The target was a PqqD family protein from Alphaproteobacteria.

Target sequence: MIRWRRHPEAQATELDGEAFLVRRDRDAILHLNPTATALWRALDEPTSRDELVDVFALAYPEEPADRLTGDLDRALAALVADGMVTTDDE

Starting nanobody (numbered sequentially, as is the target): QVKLQESGGGLVQPGESLTLSCAVSVRGLILSAMGWYRQAPGKQREMVASIAYGGATKYLDSVKGRFTVSRDNTKNTVKLQMNSLKPEDTAIYYCNAVHDAAGISIYYWGQGTQVTVSS

In silico complex, binder last:
């Protein structure tokens, strides 16, 4: 089972419901809109994709399921690519 | 990894011109915006100029008409033509690039190049 988790070196500051993510060893700042911030908050503990889908389906019941999961997968991929989130296979 | 390398800074006299250039080492990413920020000693970093992928520009009011930003989307380079330079333009100039994906805006920063306009 693959779990997504916050990178231990990632630091977050929230302003007006939107997170800003940095790492001291990187020259990038990630600005998360409210939906992406909700994803970051949900990763307070290592979390599986199915758990994230369930959380977002409850939060956004009006969204088509394929759009919701597609946006989730793209947001996770972006967070991984810039080193803010990692995966564990247990 | 995305890397930004600024060049073109230096020491000039008031009224002279400089061109700043920034090469962004990126593969497979569209940069939704590129631009320039500056920071003078003891001051906050401020946006000087930005240019969107489609060519739309924004400028700090105090540089309008003197500075021109441009980008080459094929080479992922951004340039700042700085004309009629004033001592108040003295600062470290930082290249900036932005990638947008899935509700996340990723801001990449260069290390900066010094521009000094002597009085």
């Amino acid at each position: 089972m693959i779990r997504w988790r916050r990178h231990p070196e990632a630091q977050a500051t929230e302003l007006d419901g939107e997170a800003f993510l940095v790492r001291r060893d990187r020259d990038a700042i990630l600005h998360l809109n409210p939906t992406a911030t909700a994803l970051w908050r949900a990763l307070d503990e290592p979390t599986s994709r199915d758990e994230l889908v369930d959380v977002f389906a409850l939060a956004y019941p009006e969204e088509p399921a394929d759009r919701l999961t597609g946006d989730l997968d793209r947001a996770l991929a972006a967070l991984v690519a810039d080193g803010m989130v990692t995966t564990d296979d247990e | 990894q995305v890397k930004l390398q600024e060049s073109g800074g230096g020491l000039v006299q008031p009224g002279e011109s400089l061109t700043l250039s920034c090469a962004v080492s990126v593969r497979g990413l569209i940069l939704s915006a590129m631009g320039w920020y500056r920071q003078a000693p003891g001051k906050q970093r401020e946006m000087v100029a930005s240019i969107a992928y489609g060519g739309a520009t924004k400028y700090l009011d105090s540089v309008k008409g003197r500075f021109t930003v441009s980008r080459d989307n094929t080479k992922n380079t951004v340039k700042l033509q700085m004309n009629s330079l004033k001592p108040e333009d003295t600062a470290i100039y930082y290249c900036n690039a932005v990638h947008d994906a899935a509700g996340i805006s990723i801001y990449y920063w260069g290390q900066g190049t010094q521009v000094t306009v002597s009085s």

Every structure and binding effect described here came from computed models of the complex, and none was measured.

The first variant combined A102->F and Y108->F in the binder's CDR3. A102 had rested against the target's helical R74 and A75, while Y108 touched target A28 and hydrogen-bonded to D82. With both on the binder, predicted binding was far down from the starting design, which stayed the incumbent. No reliable complex emerged. Crowding at 102 or loss of the hydroxyl at 108 could have been responsible.

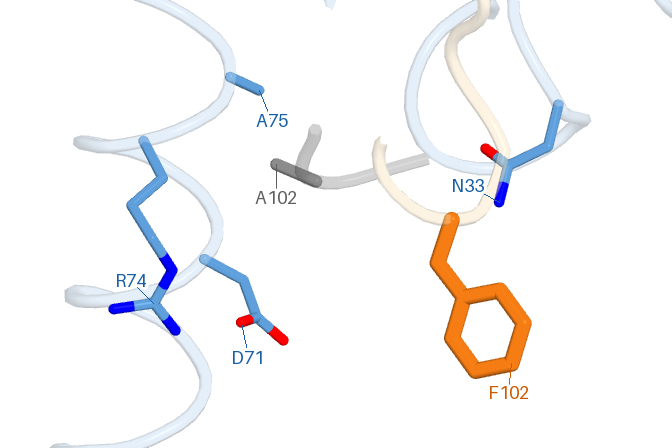
A102->F laid onto the starting pose near target R74 and A75, with the old side chain gray, the new one orange and target residues blue. Here and below, any dashes link polar atoms that lie close in one sampled model; the description keeps to bonds found in a majority of the models.

Consider I106->T, at a CDR3 position that had lain against target L30 and D82. Relative to the incumbent, predicted affinity was raised, and the mutation was carried forward. Threonine kept the L30 contact and added a hydrogen bond to D82, although binder Y107 lost its contact with target H31. A smaller branched side chain probably fitted better between the leucine and the carboxylate.

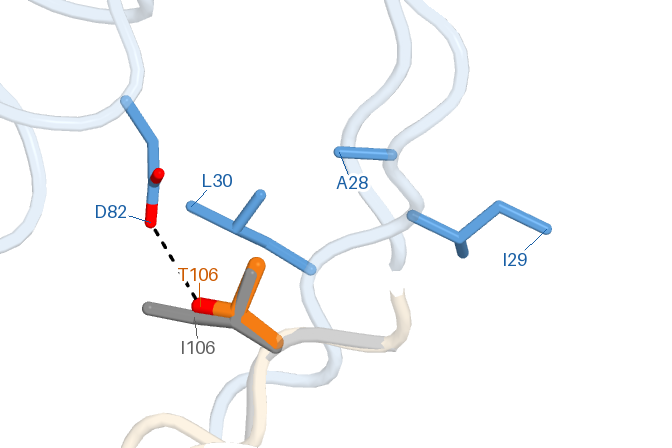
I106->T with target A28, I29, L30 and D82.

G103->Q added a side chain to a CDR3 residue that had formed a backbone hydrogen bond with target N33. Its modelled affinity was diminished versus the incumbent. Glutamine kept that bond, touched target N33, T35 and D71, and hydrogen-bonded to D71, but binder A102 lost contact with target A75. The extra bulk may have shifted the loop at a cost that outweighed the new contacts.

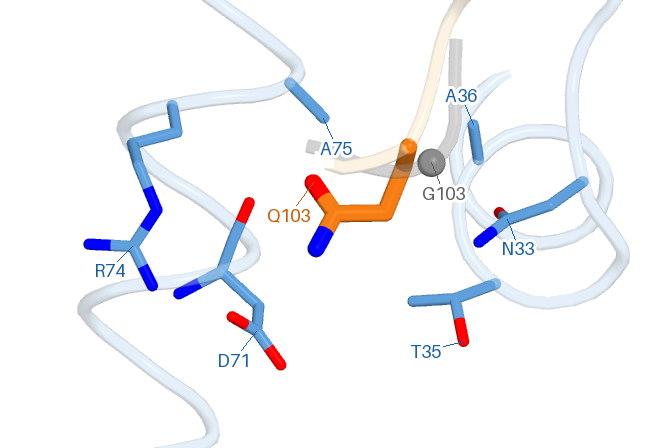
G103->Q with target N33, T35, D71 and A75.

S105->F altered the CDR3 residue whose backbone paired with H31 in a target strand. The variant was expected to show much weaker binding than the incumbent. The backbone hydrogen bond survived and the ring gained no contacts, so the contacts did not explain the drop.

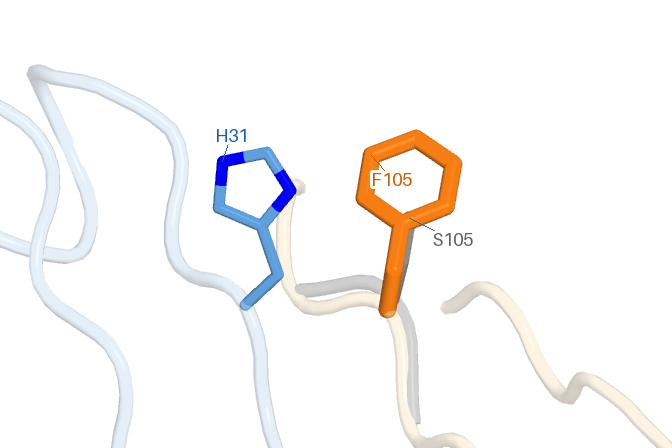
S105->F beside target H31.

I104->D replaced the CDR3 side chain that had nestled among target L30, L32, A36, A75 and L79. With this mutation, the binder was predicted to bind far less avidly than the incumbent. The complex could not be modelled with confidence. Those target residues formed a hydrophobic pocket between strand and helices, where a carboxylate would probably shed its water and find no partner.

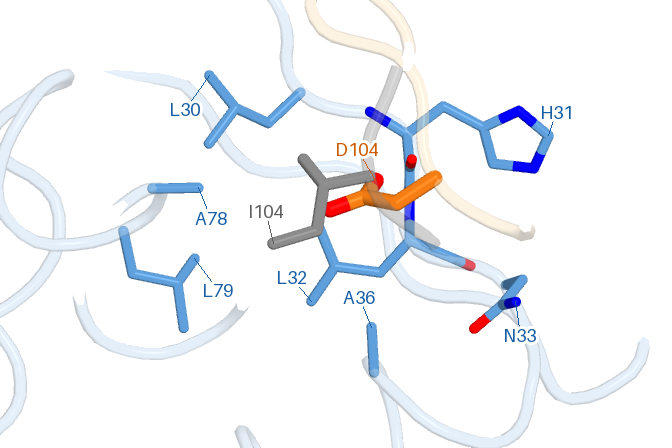
I104->D laid onto the incumbent's pose among target L30, L32, A36 and L79.

I104->Y put an aromatic ring in place of the same isoleucine, between target L30, L32, A36, A75 and L79. Given this mutation, the binder was expected to bind much worse than the incumbent. Again there was no dependable binding arrangement. Tyrosine was probably too long and rigid for the pocket, and its hydroxyl ill suited to the aliphatic lining.

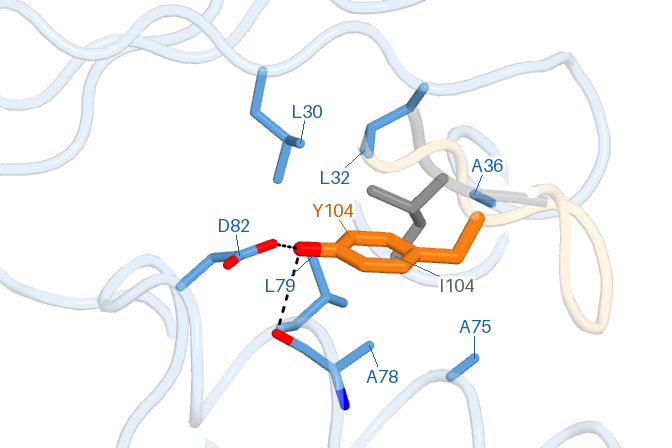
I104->Y with target L30, L32, A36, A75 and L79.

Y107->P changed the CDR3 residue that had hydrogen-bonded, backbone to backbone, with target I29. On the binder, it sent predicted binding far below the incumbent's. The models settled on no trustworthy complex. Proline lacks an amide hydrogen and restricts the backbone, so it likely disrupted the pairing with the target strand.

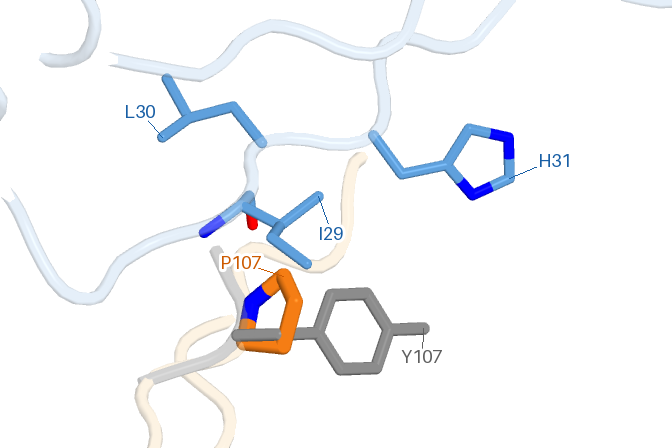
Y107->P laid onto the incumbent's pose beside target I29, L30 and H31.

Consider G103->D together with Y108->R. Binder G103 had made the backbone bond to target N33, and Y108 had touched target A28 and D82, hydrogen-bonding to the latter. Computed affinity was sharply lowered relative to the incumbent. No convincing complex formed, even though arginine could in principle pair with D82. The earlier glutamine variant made a side chain at 103 suspect, but the two effects could not be separated.

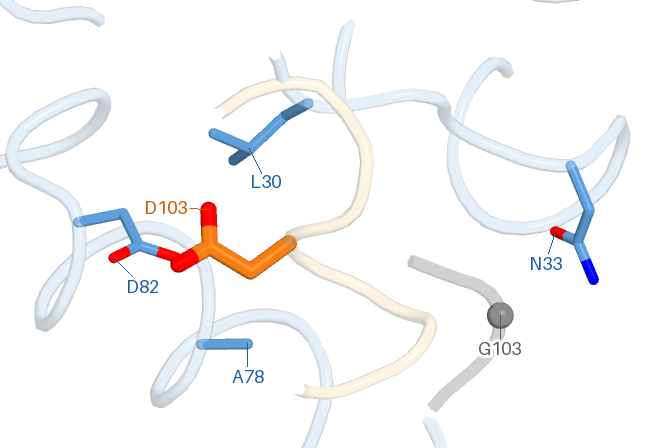
G103->D laid onto the incumbent's pose, with target L30, N33, A78 and D82.

T106->N exchanged one polar residue for another where threonine had touched target L30 and hydrogen-bonded to D82. Predicted affinity was greatly diminished versus the incumbent. The binder's placement became uncertain. Asparagine can donate hydrogen bonds but lacks threonine's methyl group and β-branch, which suggested that shape and nonpolar contact with L30 mattered more than polarity.

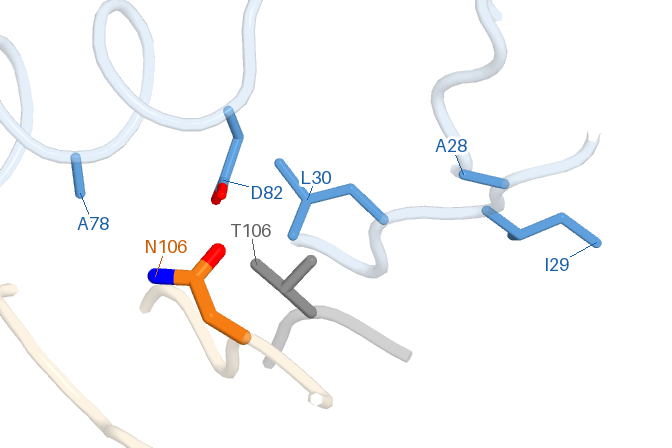
T106->N with target A28, L30, A78 and D82.

The next variant paired T106->N with Y108->F. Both original residues had hydrogen-bonded to target D82, with T106 also touching target L30 and Y108 touching A28 and D82. It was predicted to show far weaker binding than the incumbent. No reliable complex was found. Since T106->N had done the same alone, this revealed little about the tyrosine's hydroxyl.

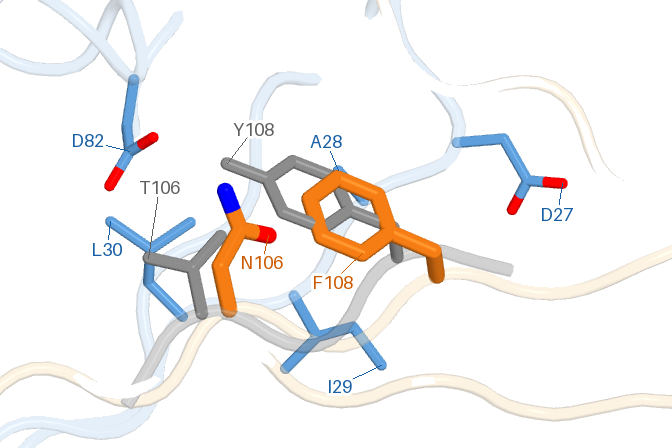
T106->N and Y108->F with target A28, L30 and D82.

S105->G removed the side chain from the binder residue whose backbone bonded to target H31. With it, the binder was expected to hold the target much less avidly than the incumbent. The models gave no credible docking. Glycine can make the same backbone bond, but its flexibility may have destabilized the extended shape of CDR3.

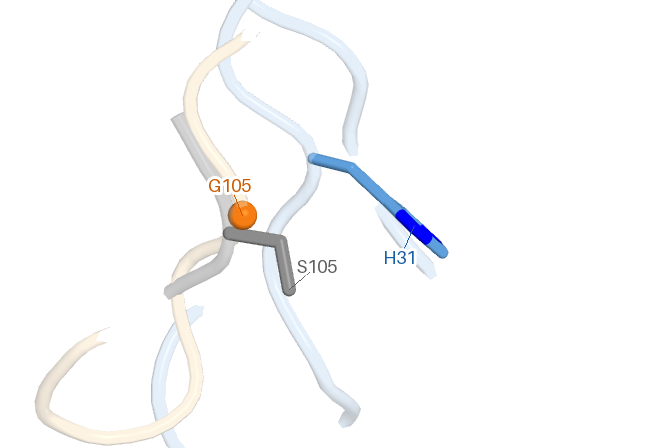
S105->G beside target H31.

T106->V put a methyl group in place of the hydroxyl on the binder residue that had touched target L30 and hydrogen-bonded to D82. In the predictions, the binder bound about as well as the incumbent, and threonine was kept. Valine touched both L30 and D82 without the hydrogen bond. That bond therefore seemed dispensable, and the compact β-branched shape shared by the two residues looked more important.

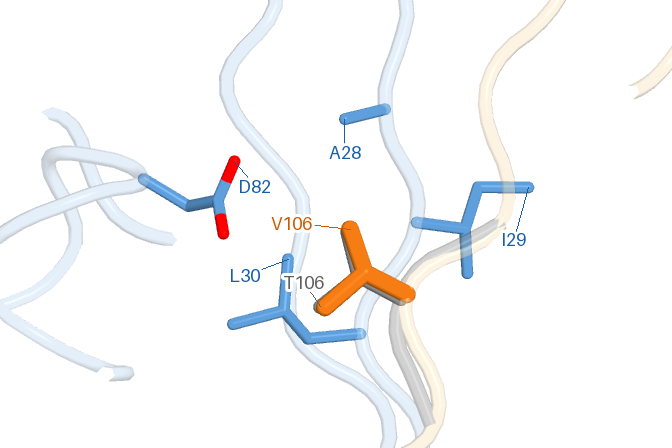
T106->V with target A28, I29, L30 and D82.

I104->K came with Y108->T. The isoleucine had filled the pocket of target L30, L32, A36, A75 and L79, and the tyrosine had touched target A28 and bonded to D82. With both on the binder, computed binding was far down from the incumbent. No well-defined complex remained. A charge in the hydrophobic pocket was a likely cause, as with aspartate, though shortening residue 108 may have contributed.

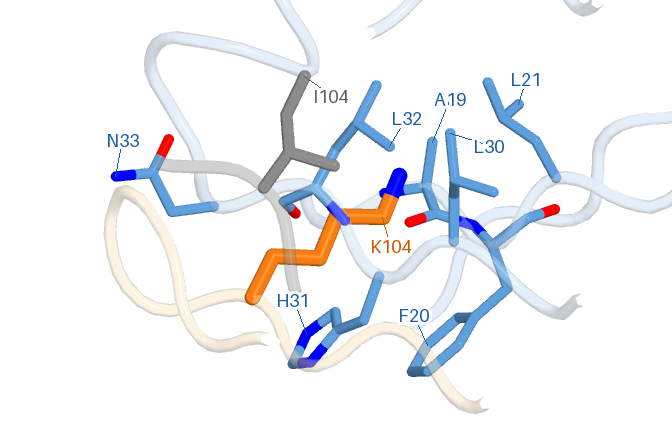
I104->K laid onto the incumbent's pose near target L21, L30, H31 and L32.

Consider S105->A, which took only the hydroxyl from the binder residue paired with target H31. Relative to the incumbent, modelled affinity was lowered, though less severely than with glycine or phenylalanine. The backbone hydrogen bond persisted, leaving the contacts unchanged. Serine may have helped through solvation or by steadying the loop, but the contacts offered no explanation.

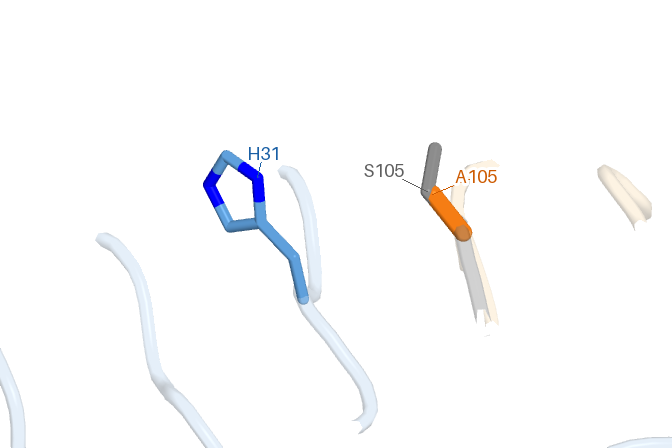
S105->A beside target H31.

T106->W placed a large ring where threonine had touched target L30 and hydrogen-bonded to D82. Expected affinity was heavily diminished versus the incumbent. Tryptophan touched target L30, A78 and D82 but made no hydrogen bond. Valine had managed without that bond, so excess bulk between the target's strand and helix was the likelier problem.

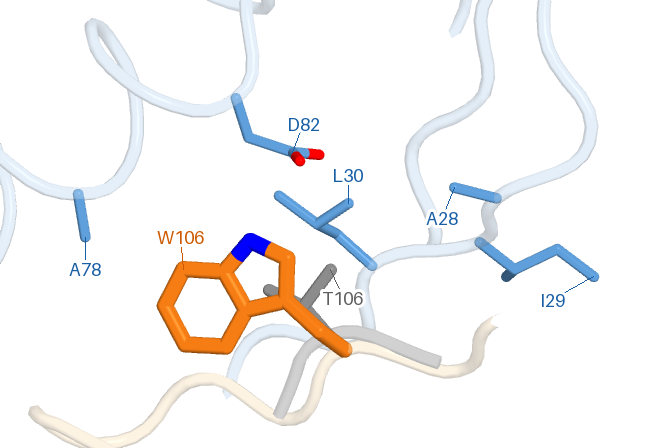
T106->W with target L30, A78 and D82.

A101->V enlarged a CDR3 residue that had made no consistent contact with the target. The variant was predicted to show stronger binding than the incumbent and took its place. Valine reached R74 on the target helix. Its added methyl groups probably extended the interface by resting against the nonpolar part of the arginine.

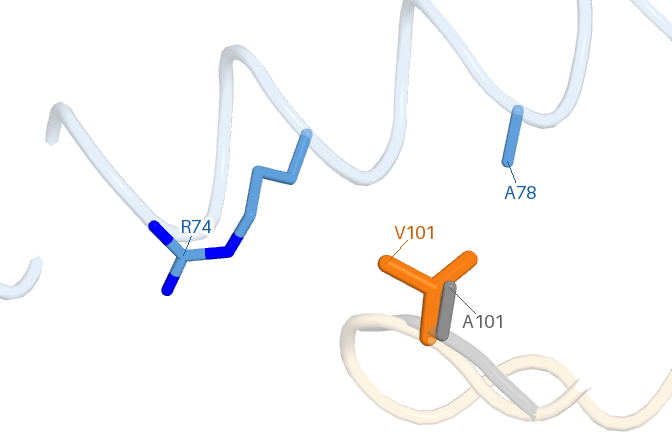
A101->V with target R74 and A78.

Y107->L swapped an aromatic side chain for an aliphatic one at the binder position whose backbone bonded to target I29. With it, the binder was expected to bind less avidly than the incumbent. The backbone bond held, and the contacts gave no clear reason for the loss. Tyrosine had touched target I29 and H31 in the starting design, so its ring may still have offered some cover there.

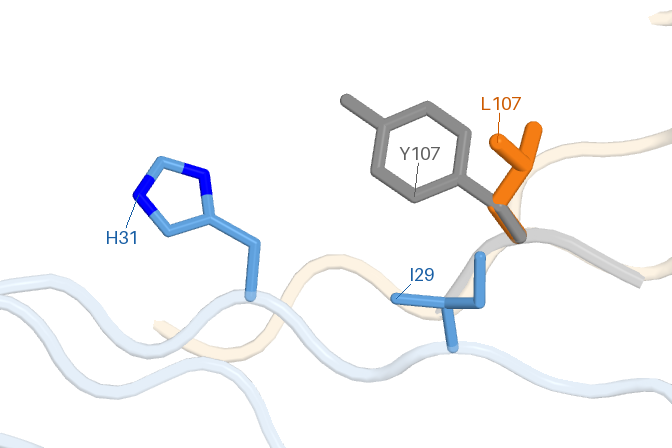
Y107->L with target I29 and H31.

I104->V was combined with S105->Q. Binder I104 had occupied the pocket of target L30, L32, A36, A75 and L79, and S105 had paired with the H31 backbone. Given both, the binder was predicted to bind much worse than the incumbent. Valine lost target L32 and A36 while gaining A78, and glutamine added contact and another hydrogen bond with H31. Contact with target D82 was gained by binder T106 and lost by Y108. An underfilled pocket was plausible, but the other replacements of S105 had also fared poorly, so neither mutation could be singled out.

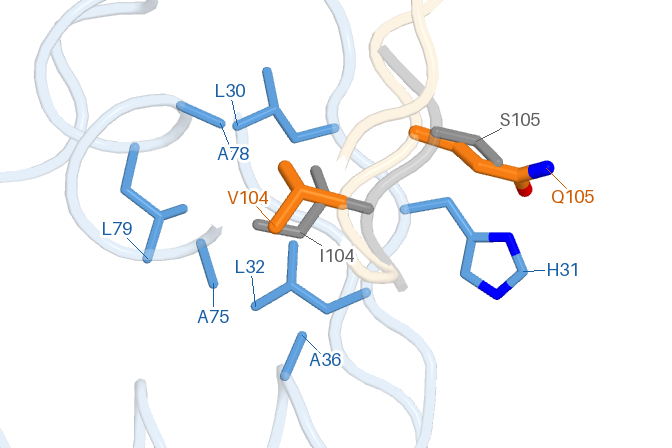
I104->V and S105->Q with target L30, H31, L32, A36 and A78.

A33->T in the binder's CDR1 was paired with H99->R in CDR3. Neither original residue had touched the target consistently. With both on the binder, predicted binding was up from the incumbent, and both were carried forward. T33 stayed clear of the target, while R99 only grazed target A81 and D82. Binder V101 gained contact with target A78, and T106 with D82. Attraction between arginine and the nearby carboxylate, or a subtle reseating of CDR3, may have helped, but neither mutation was tested alone.

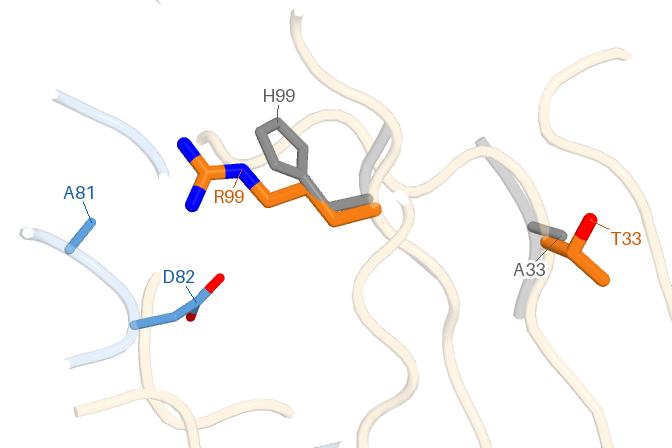
H99->R and A33->T, with target A81 and D82.

This last variant was the best overall, carrying A33->T, H99->R, A101->V and I106->T. It was predicted to bind far better than the starting design, with a confidently modelled interface.

Final sequence: QVKLQESGGGLVQPGESLTLSCAVSVRGLILSTMGWYRQAPGKQREMVASIAYGGATKYLDSVKGRFTVSRDNTKNTVKLQMNSLKPEDTAIYYCNAVRDVAGISTYYWGQGTQVTVSS

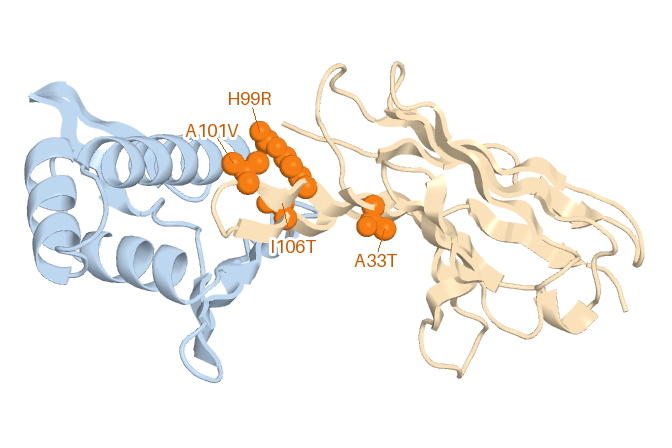
The whole final complex, with the target pale blue, the binder pale orange and the side chains that differ from the start as orange spheres.

For this target, the predictions favored an extended binder segment running along the target strand, with backbone hydrogen bonds from binder G103, S105, Y107 and W109 to target N33, H31, I29 and D27, respectively. Its anchor was isoleucine at 104, in the pocket of target L30, L32, A36, A75 and L79. Position 106 did best with a compact β-branched residue, threonine or valine, between target L30 and D82. Against the target helix, valine at 101 was favored next to A102. Glycine at 103, serine at 105 and tyrosine at 107 outperformed the replacements tried. Binder Y108 hydrogen-bonded to target D82 but was never changed alone, and R99 and T33 were supported only as a pair. At the margins of the final model, framework Q1 touched target R26 and Q111 hydrogen-bonded to target D27.

The predictions disfavored charge or an aromatic ring at 104, asparagine or tryptophan at 106, and proline or added glycine in the paired strand. Extra contacts alone were a poor guide, and the models rewarded side chains that fitted the available space while preserving the backbone pairing.